Fitting an antibody Fv to an arginine-rich site on an ArsR family regulator

The chemical problem here is to cover a mixed surface with one set of antibody loops. The target, a putative bacterial ArsR family transcriptional regulator, presents several arginines, whose charges need partners once water is displaced, alongside small polar side chains and an alanine-rich helical patch. Structures and effects on binding are all predictions, made by evaluating modelled interfaces, and none is measured.

The target sequence is: MTATTDPSAAPECVHPEAVERVVRNAPAPAEVATVAALFKLLGDPTRARLLYALLEAGELCVCDLAAATGTSETTVSQALRLLRGADVVDGRREGRNVFYRLADSHVRMLLEVSRTHVSHPTGLEPR

The starting Fv is: VH: QVQLQQSGAELVRPGTSVKISCKASGYTFTDYLMGWVKQRPGHGLEWIGDIHPFFGRTNYNEKFKGKATLTADTSSSTAYMQLSSLTSEDSAVYFCATENGELDYWGQGTTLTVSS VL: DIQMTQSSSSFSVSLGDRTTITCKASEDISNVLAWFQQKPGNAPRLLISGASTLQTGVPSRFSGSGSGKDYTLSITSLQTEDVATYYCQQGYDDLLTFGGGTKLEIK

Modelled complex:
């Protein structure tokens, strides 16, 4: 390997081929923004508690979610409106109750993987 | 300090459309829904609908489907409501408000007058 | 839709009096209820959330109570600045609805 001594050359990146591959295959800026906004939405402890309650139970109404999480009905309703606005949860009316559930299997998988990740003892989980 | 600044009063003819703006400041625009409310003299408050300013999902009062169209522009932190096929019954004050189950912070209102 | 009914459209009240405004929901709304004050020419102001939680900067003479379908806004020792229209609003389902409003006037 020959070292360059050209004083006009700017320092090069360590892995220029990998850098080019990343740039070439980068997701669209709008997709990255959407993923970031989703994680920001999920990054609230109250919203997280509600989502894990729905993961466990399948469907719950506002009163049941409040009881299950120790959270006021107003706080639950507020969080669910925001989560539904982002298609993270779904509501269906049955009689006089609205029952909420996780919107799809991808939301369920995200919550399950996140829980697994944070519960790792000392990094023993296979990649 | 949360502020919602709405566009100015509008005087328009029946059958036209109008677009009312609501510029947000003092909070993260994408953290809350933006709600819209109609108030006619003597008729109290009517919720029109809301929008998630980033994801764009809307929820409308059935009375306003086809009448109101809610949009948002995250780059300018501005929500919009377009009202179409205007009639004299659309003459009212229209408010935007941050929505988190309740309508917490309100714009100053935009007076719309539809006159032939 | 959940209908919200305020039984009185207006009251004439004396300064210093205690007054109450009632709001009835057509369905159990589990305390997901707000109270608003609106003075002429102004936007509504949130006074109370969650049926009973007083908002920052709202005088302590205001209080909210109730459960299920029946809710009450109370004003003790009425002041001149309390002359306004008061609205209840439910947020229990995905459609927000307001009561018809109750106007307080000075006797």
């Amino acid at each position: 390997m020959t070292a360059t001594t050209d004083p006009s050359a700017a320092p090069e990146c360590v892995h220029p081929e990998a850098v080019e591959r990343v740039v070439r295959n980068a997701p669209a800026p709008a997709e990255v923004a959407t993923v970031a906004a989703l994680f920001k939405l999920l990054g609230d402890p109250t919203r997280a508690r509600l989502l894990y309650a729905l993961l466990e139970a399948g469907e719950l109404c506002v009163c049941d979610l409040a009881a299950a999480t120790g959270t006021s009905e107003t706080t639950v309703s507020q969080a669910l409106r925001l989560l539904r606005g982002a298609d993270v949860v779904d509501g269906r009316r049955e009689g006089r109750n609205v029952f909420y559930r996780l919107a799809d299997s991808h939301v369920r998988m995200l919550l399950e993987v996140s829980r697994t990740h944070v519960s790792h003892p000392t990094g023993l989980e296979p990649r | 300090q949360v502020q919602l600044q709405q566009s100015g009063a509008e005087l328009v003819r029946p059958g036209t459309s109008v677009k009312i703006s609501c510029k947000a400041s003092g909070y993260t625009f994408t953290d809350y829904l933006m709600g819209w409310v109609k108030q006619r003299p003597g008729h109290g408050l009517e919720w029109i609908g809301d929008i998630h300013p980033f994801f764009g999902r809307t929820n409308y009062n059935e009375k306003f489907k086809g009448k109101a169209t809610l949009t948002a522009d995250t780059s300018s932190s501005t929500a919009y409501m377009q009202l179409s096929s205007l009639t004299s019954e659309d003459s009212a004050v229209y408010f935007c408000a941050t929505e988190n189950g309740e309508l917490d912070y309100w714009g100053q209102g935009t007076t719309l007058t539809v006159s032939s | 839709d959940i209908q919200m009914t305020q039984s009185s459209s207006s009251f004439s009240v004396s300064l210093g009096d205690r007054t109450t405004i009632t709001c009835k929901a057509s369905e159990d709304i589990s305390n997901v209820l707000a109270w608003f004050q609106q003075k002429p020419g102004n936007a509504p102001r949130l006074l109370i959330s969650g049926a009973s939680t007083l908002q920052t900067g709202v005088p302590s003479r205001f209080s909210g109570s109730g459960s299920g379908k029946d809710y009450t806004l109370s004003i003790t020792s009425l002041q001149t600045e309390d002359v306004a229209t008061y609205y209840c609003q439910q947020g229990y389902d995905d459609l927000l609805t307001f009561g018809g409003g109750t106007k307080l006037e000075i006797k």

Numbering runs sequentially along each chain, not by an antibody scheme. Binder residues are labelled heavy-chain or light-chain, and each round is compared with the baseline, the best design so far.

At the start, heavy-chain D50 and E99 pair with target R81, while light-chain D93 and D94 pair with target R93 and R84 respectively. Heavy-chain F54 and F55 cover the patch around target A37.

Round 1 is heavy-chain F55→L, which is predicted to bind more loosely than the baseline. The phenylalanine in CDR-H2 rests against target A37 and A86, whereas the model cannot place the leucine reliably. A broad ring may cover these small side chains better than a branched one does. Phenylalanine stays.

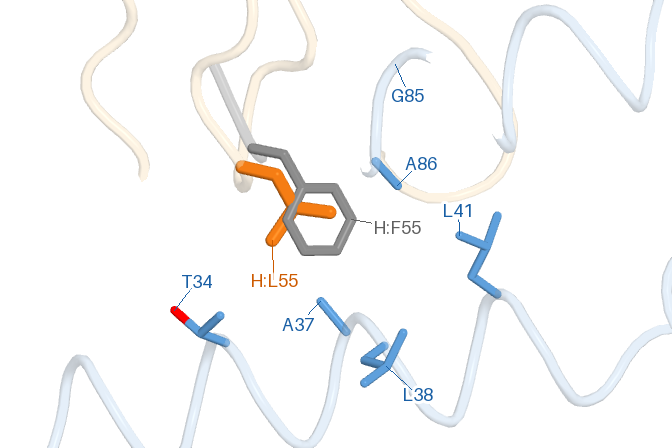
Heavy-chain F55→L near target A37, L38 and A86, with the old side chain gray, the new one orange and target residues blue. In every panel, a dashed line is a polar contact in that particular model; some don't hold up in repeat predictions, and the text doesn't count them.

In round 2, light-chain E27→Y leaves the predicted grip on the target about the same. The CDR-L1 glutamate forms a salt bridge with target R96. Tyrosine lies against that arginine and hydrogen-bonds to its backbone, while light-chain D94 gains a salt bridge to target R93. The exchange seems roughly even, and the baseline is unchanged.

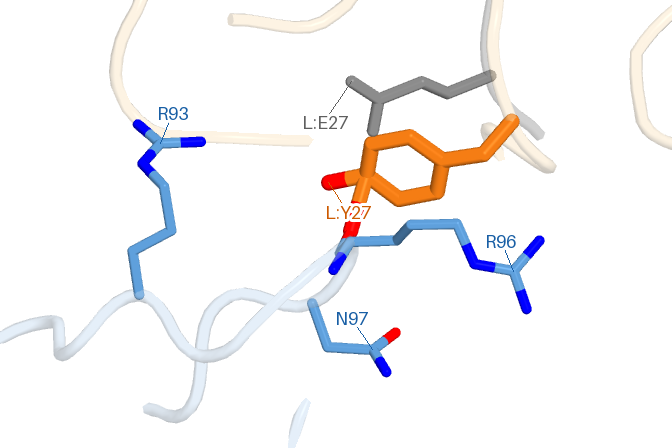
Light-chain E27→Y beside target R93, R96 and N97.

Round 3, light-chain E27→F, puts expected binding on par with the baseline. Phenylalanine touches target R96 and N97 with neither a charge nor a hydroxyl. Together with the tyrosine result, this suggests that the salt bridge is dispensable when a ring supplies contact instead. Glutamate is retained.

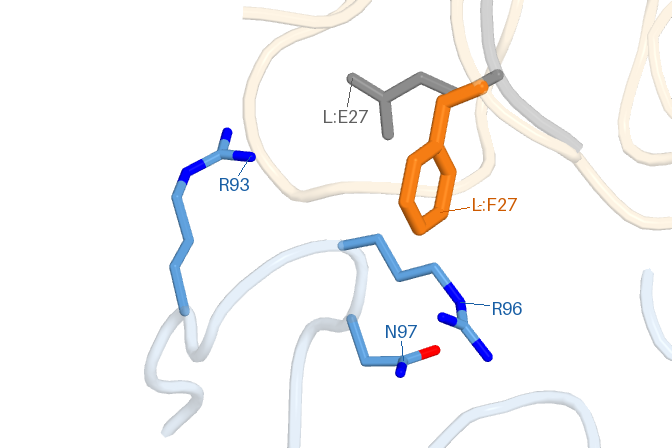
Light-chain E27→F beside target R93, R96 and N97.

With light-chain G91→H in round 4, recognition of the target is predicted to improve greatly. Glycine in CDR-L3 offers only a backbone hydrogen bond to target S77. Histidine keeps it, adds a side-chain hydrogen bond and settles against the same serine. Light-chain D94 also gains a salt bridge to target R81, although heavy-chain E102 loses its hydrogen bond to target Q78. The likely explanation is that a polar ring fills unused space while satisfying the serine hydroxyl. This becomes the baseline.

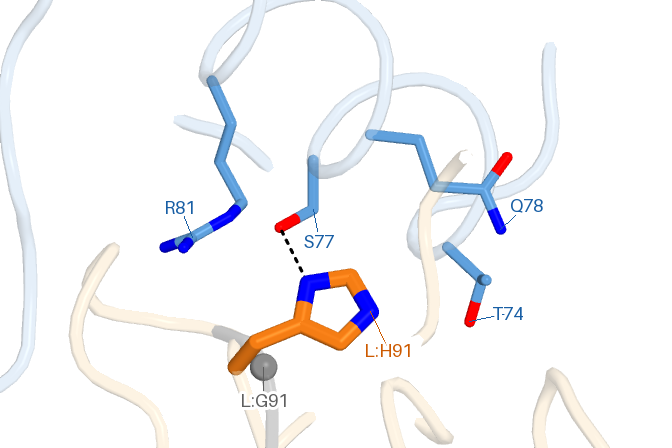
Light-chain G91→H among target T74, S77, Q78 and R81.

Round 5, light-chain D93→S, comes out as lowering predicted affinity. In the current baseline, this CDR-L3 residue hydrogen-bonds through its backbone to target R93. With serine, that bond goes to target R81, and neighboring light-chain D94 loses its salt bridge to R81. Despite new contacts with target T74 and Q78, removing an acid seems to unsettle the loop among the arginines. Aspartate stays.

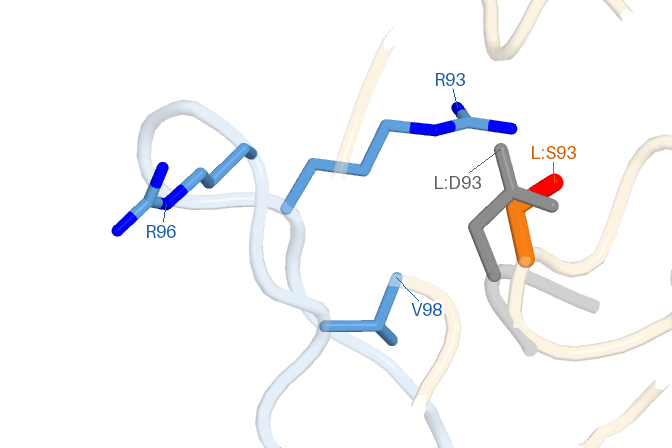
Light-chain D93→S near target R93, R96 and V98.

In round 6, modelled binding with light-chain D94→E worsens. Aspartate bridges to both target R81 and R84. Glutamate preserves the backbone hydrogen bond to R81 but loses the salt bridges, lying against target V98 and Y100 instead. The charge is identical, so the extra methylene probably carries the carboxylate out of position. The mutation is dropped.

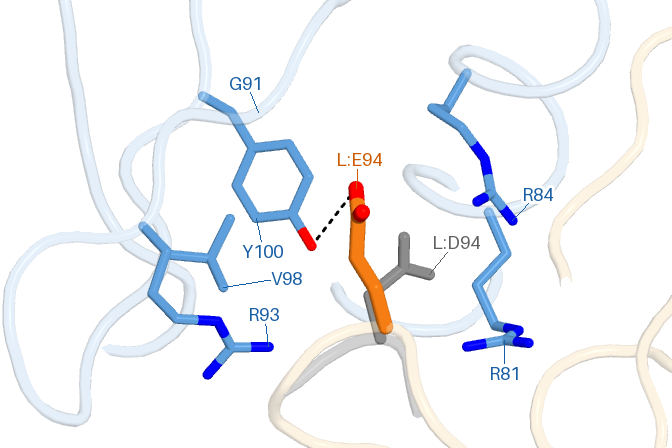
Light-chain D94→E among target R81, R84, V98 and Y100.

Round 7 is heavy-chain N59→D, indistinguishable from the baseline in predicted binding. Simple contact between this CDR-H2 residue and target R84 becomes a salt bridge, while heavy-chain L33 loses touch with target L82. Since R84 already pairs with light-chain D94, another acid may barely repay the cost of shedding its water. Asparagine remains.

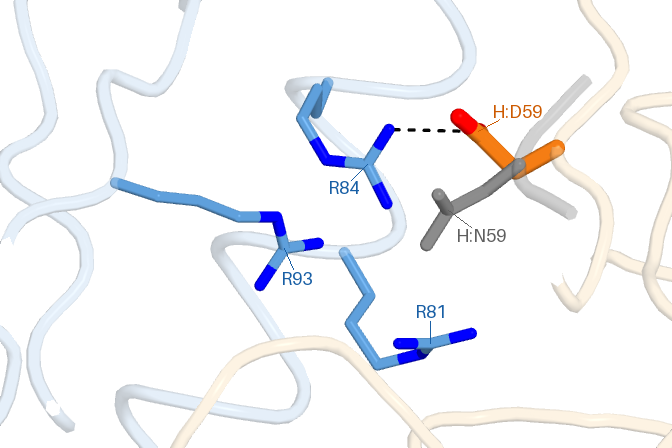
Heavy-chain N59→D near target R81, R84 and R93.

In round 8, the heavy-chain F54→V variant's computed grip is no tighter or looser than before. The CDR-H2 phenylalanine covers target A33, T34 and A37. Valine gives up A33, but heavy-chain F55 picks up target T34 and L38, which may compensate. The baseline stands.

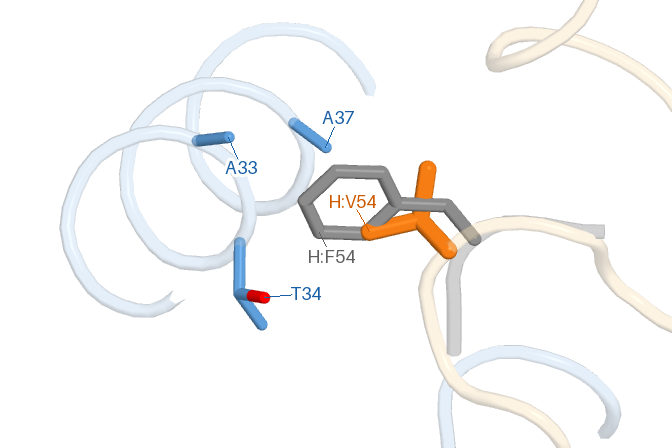
Heavy-chain F54→V against target A33, T34 and A37.

Round 9, light-chain D93→W, is expected to make the binder inferior to the baseline. Tryptophan spreads over target R93, R96 and V98, but the backbone hydrogen bond again switches from target R93 to R81. Light-chain D94 again loses its bridge to R81, and light-chain Y92 loses a hydrogen bond to target N97. A small and a large neutral replacement thus share a defect, suggesting that the aspartate helps organize the loop. It is kept.

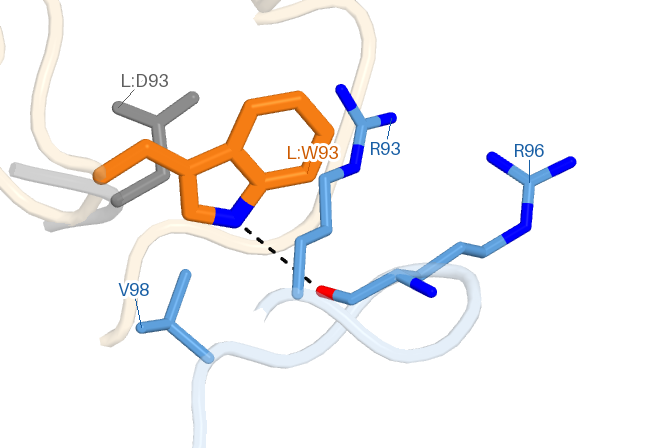
Light-chain D93→W near target R93, R96 and V98.

With heavy-chain F54→Y in round 10, recognition is expected to stay much as it is. Tyrosine keeps the ring's contacts and adds hydrogen bonds to the backbone of target A33 and T34 and to the T34 side chain. These may merely replace bonds to water. The position looks tolerant, and phenylalanine stays.

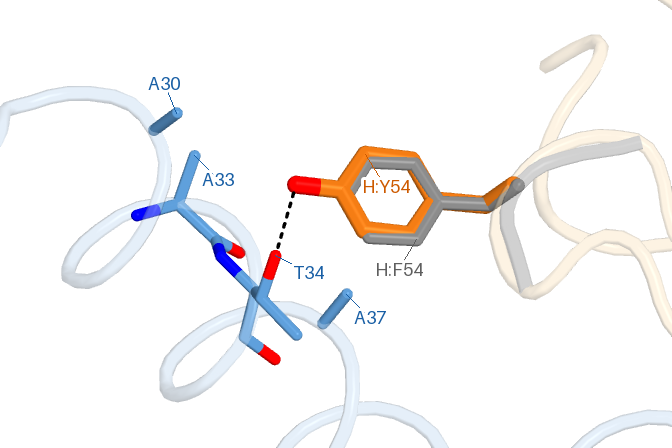
Heavy-chain F54→Y beside target A30, A33, T34 and A37.

Round 11, heavy-chain F55→Y, is predicted to preserve affinity. Tyrosine keeps contact with target A86 but not A37, while heavy-chain H52 also reaches A86. Set beside the leucine result, this suggests that an aromatic ring matters here, with or without a hydroxyl. The baseline is unchanged.

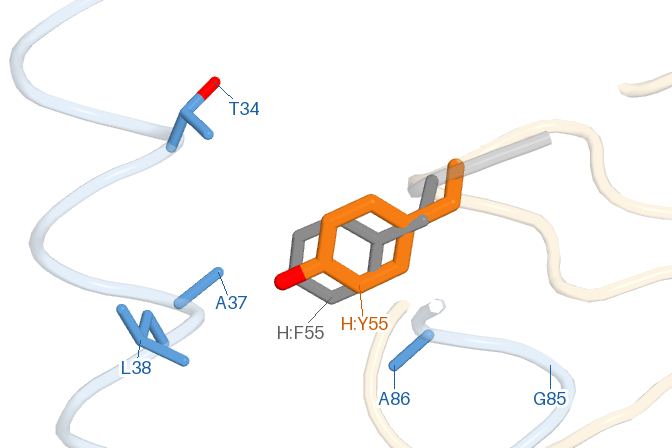
Heavy-chain F55→Y near target A37, L38 and A86.

In round 12, modelled binding with heavy-chain G101→N improves. The CDR-H3 glycine only grazes target Q78, and asparagine makes no persistent target contact, so its own contacts don't explain the gain. Elsewhere, light-chain H91 now meets target Q78 and light-chain D28 meets target R96. An indirect effect on loop shape is possible. The mutation joins the baseline.

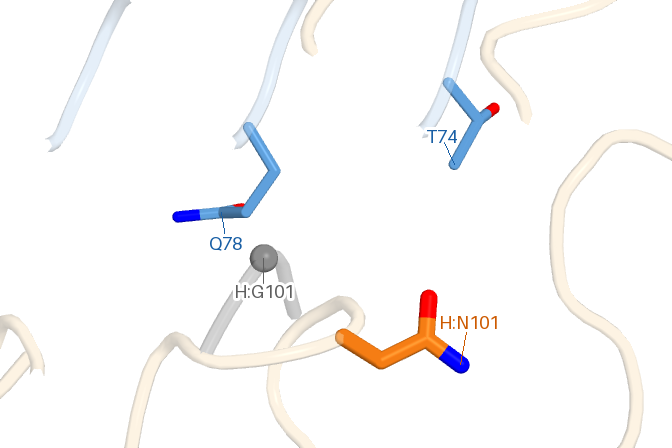
Heavy-chain G101→N near target T74 and Q78.

Round 13 is light-chain G50→S, whose predicted binding is looser than the baseline's. The CDR-L2 glycine just brushes target T74. Serine forms a hydrogen bond to it, but the salt bridge that light-chain D93 by now makes to target R93 disappears. Even this small side chain may nudge the Fv enough to cost a better interaction elsewhere. Glycine is retained.

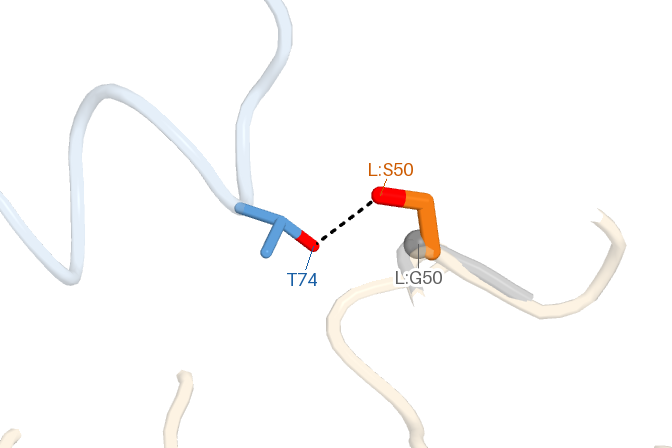
Light-chain G50→S beside target T74.

In round 14, the heavy-chain R57→G variant's predicted grip is tighter than before. The CDR-H2 arginine lies against target G85 and forms a salt bridge with target D87. Glycine gives up that bridge and makes a backbone-to-backbone hydrogen bond with G85. Heavy-chain D50 gains a salt bridge to target R84, and heavy-chain H52 contacts target A86. Removing a bulky positive side chain near the target's arginines plausibly lets the loop sit closer. This is the new baseline.

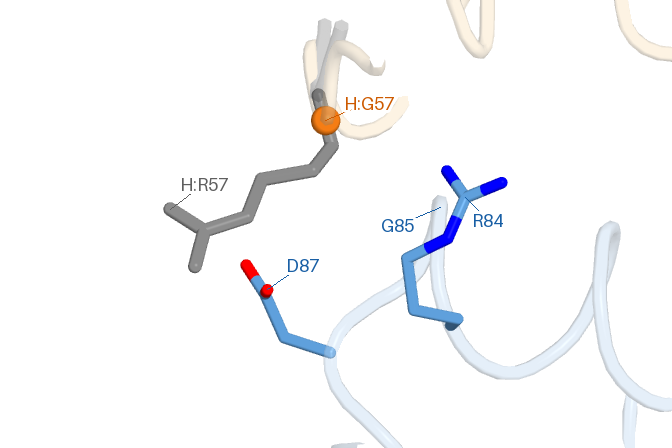
Heavy-chain R57→G near target R84, G85 and D87.

Round 15 repeats heavy-chain F55→L on this baseline, and the binder is predicted to be inferior for it. Phenylalanine now spans target A37, L38 and A86, whereas leucine reaches only A86. Heavy-chain D31 makes added contact with target K40, apparently too little to compensate. Phenylalanine stays.

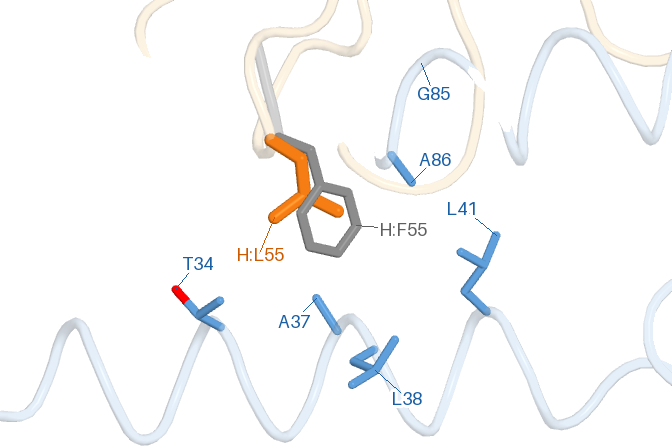
Heavy-chain F55→L near target A37, L38 and A86.

The best design overall carries light-chain G91→H + heavy-chain G101→N + heavy-chain R57→G. It is predicted to bind far better than the starting Fv, and its interface is modelled with confidence.

Its sequence is: VH: QVQLQQSGAELVRPGTSVKISCKASGYTFTDYLMGWVKQRPGHGLEWIGDIHPFFGGTNYNEKFKGKATLTADTSSSTAYMQLSSLTSEDSAVYFCATENNELDYWGQGTTLTVSS VL: DIQMTQSSSSFSVSLGDRTTITCKASEDISNVLAWFQQKPGNAPRLLISGASTLQTGVPSRFSGSGSGKDYTLSITSLQTEDVATYYCQQHYDDLLTFGGGTKLEIK

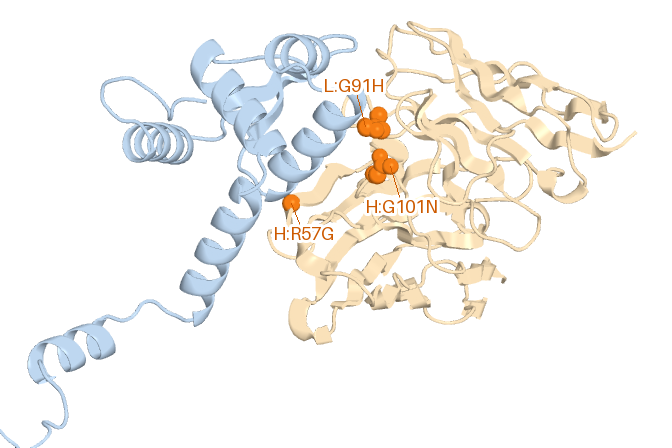
The final complex, with the target pale blue, the binder pale orange and side chains that differ from the start as orange spheres.

For this target, the predictions favor well-placed acids facing the arginines. Heavy-chain D50 and light-chain D94 pair with target R81 and R84, heavy-chain E99 with target R81, and light-chain D93 with target R93. They also favor histidine at light-chain 91 against target S77, and an aromatic ring at heavy-chain 55 by the patch formed by target A37, L38 and A86. Glycine suits heavy-chain 57, where the backbone meets target G85, and asparagine is preferred to glycine at heavy-chain 101, for unclear reasons. Light-chain 27 and heavy-chain 54 and 59 tolerate the substitutions tried.

The changes to avoid, on these predictions, are lengthening light-chain D94, replacing light-chain D93 with a neutral residue, and putting leucine at heavy-chain 55 or serine at light-chain 50. An extra hydrogen bond or salt bridge does not reliably raise predicted affinity, so check each one for what it does to the pairings around target R81, R84 and R93.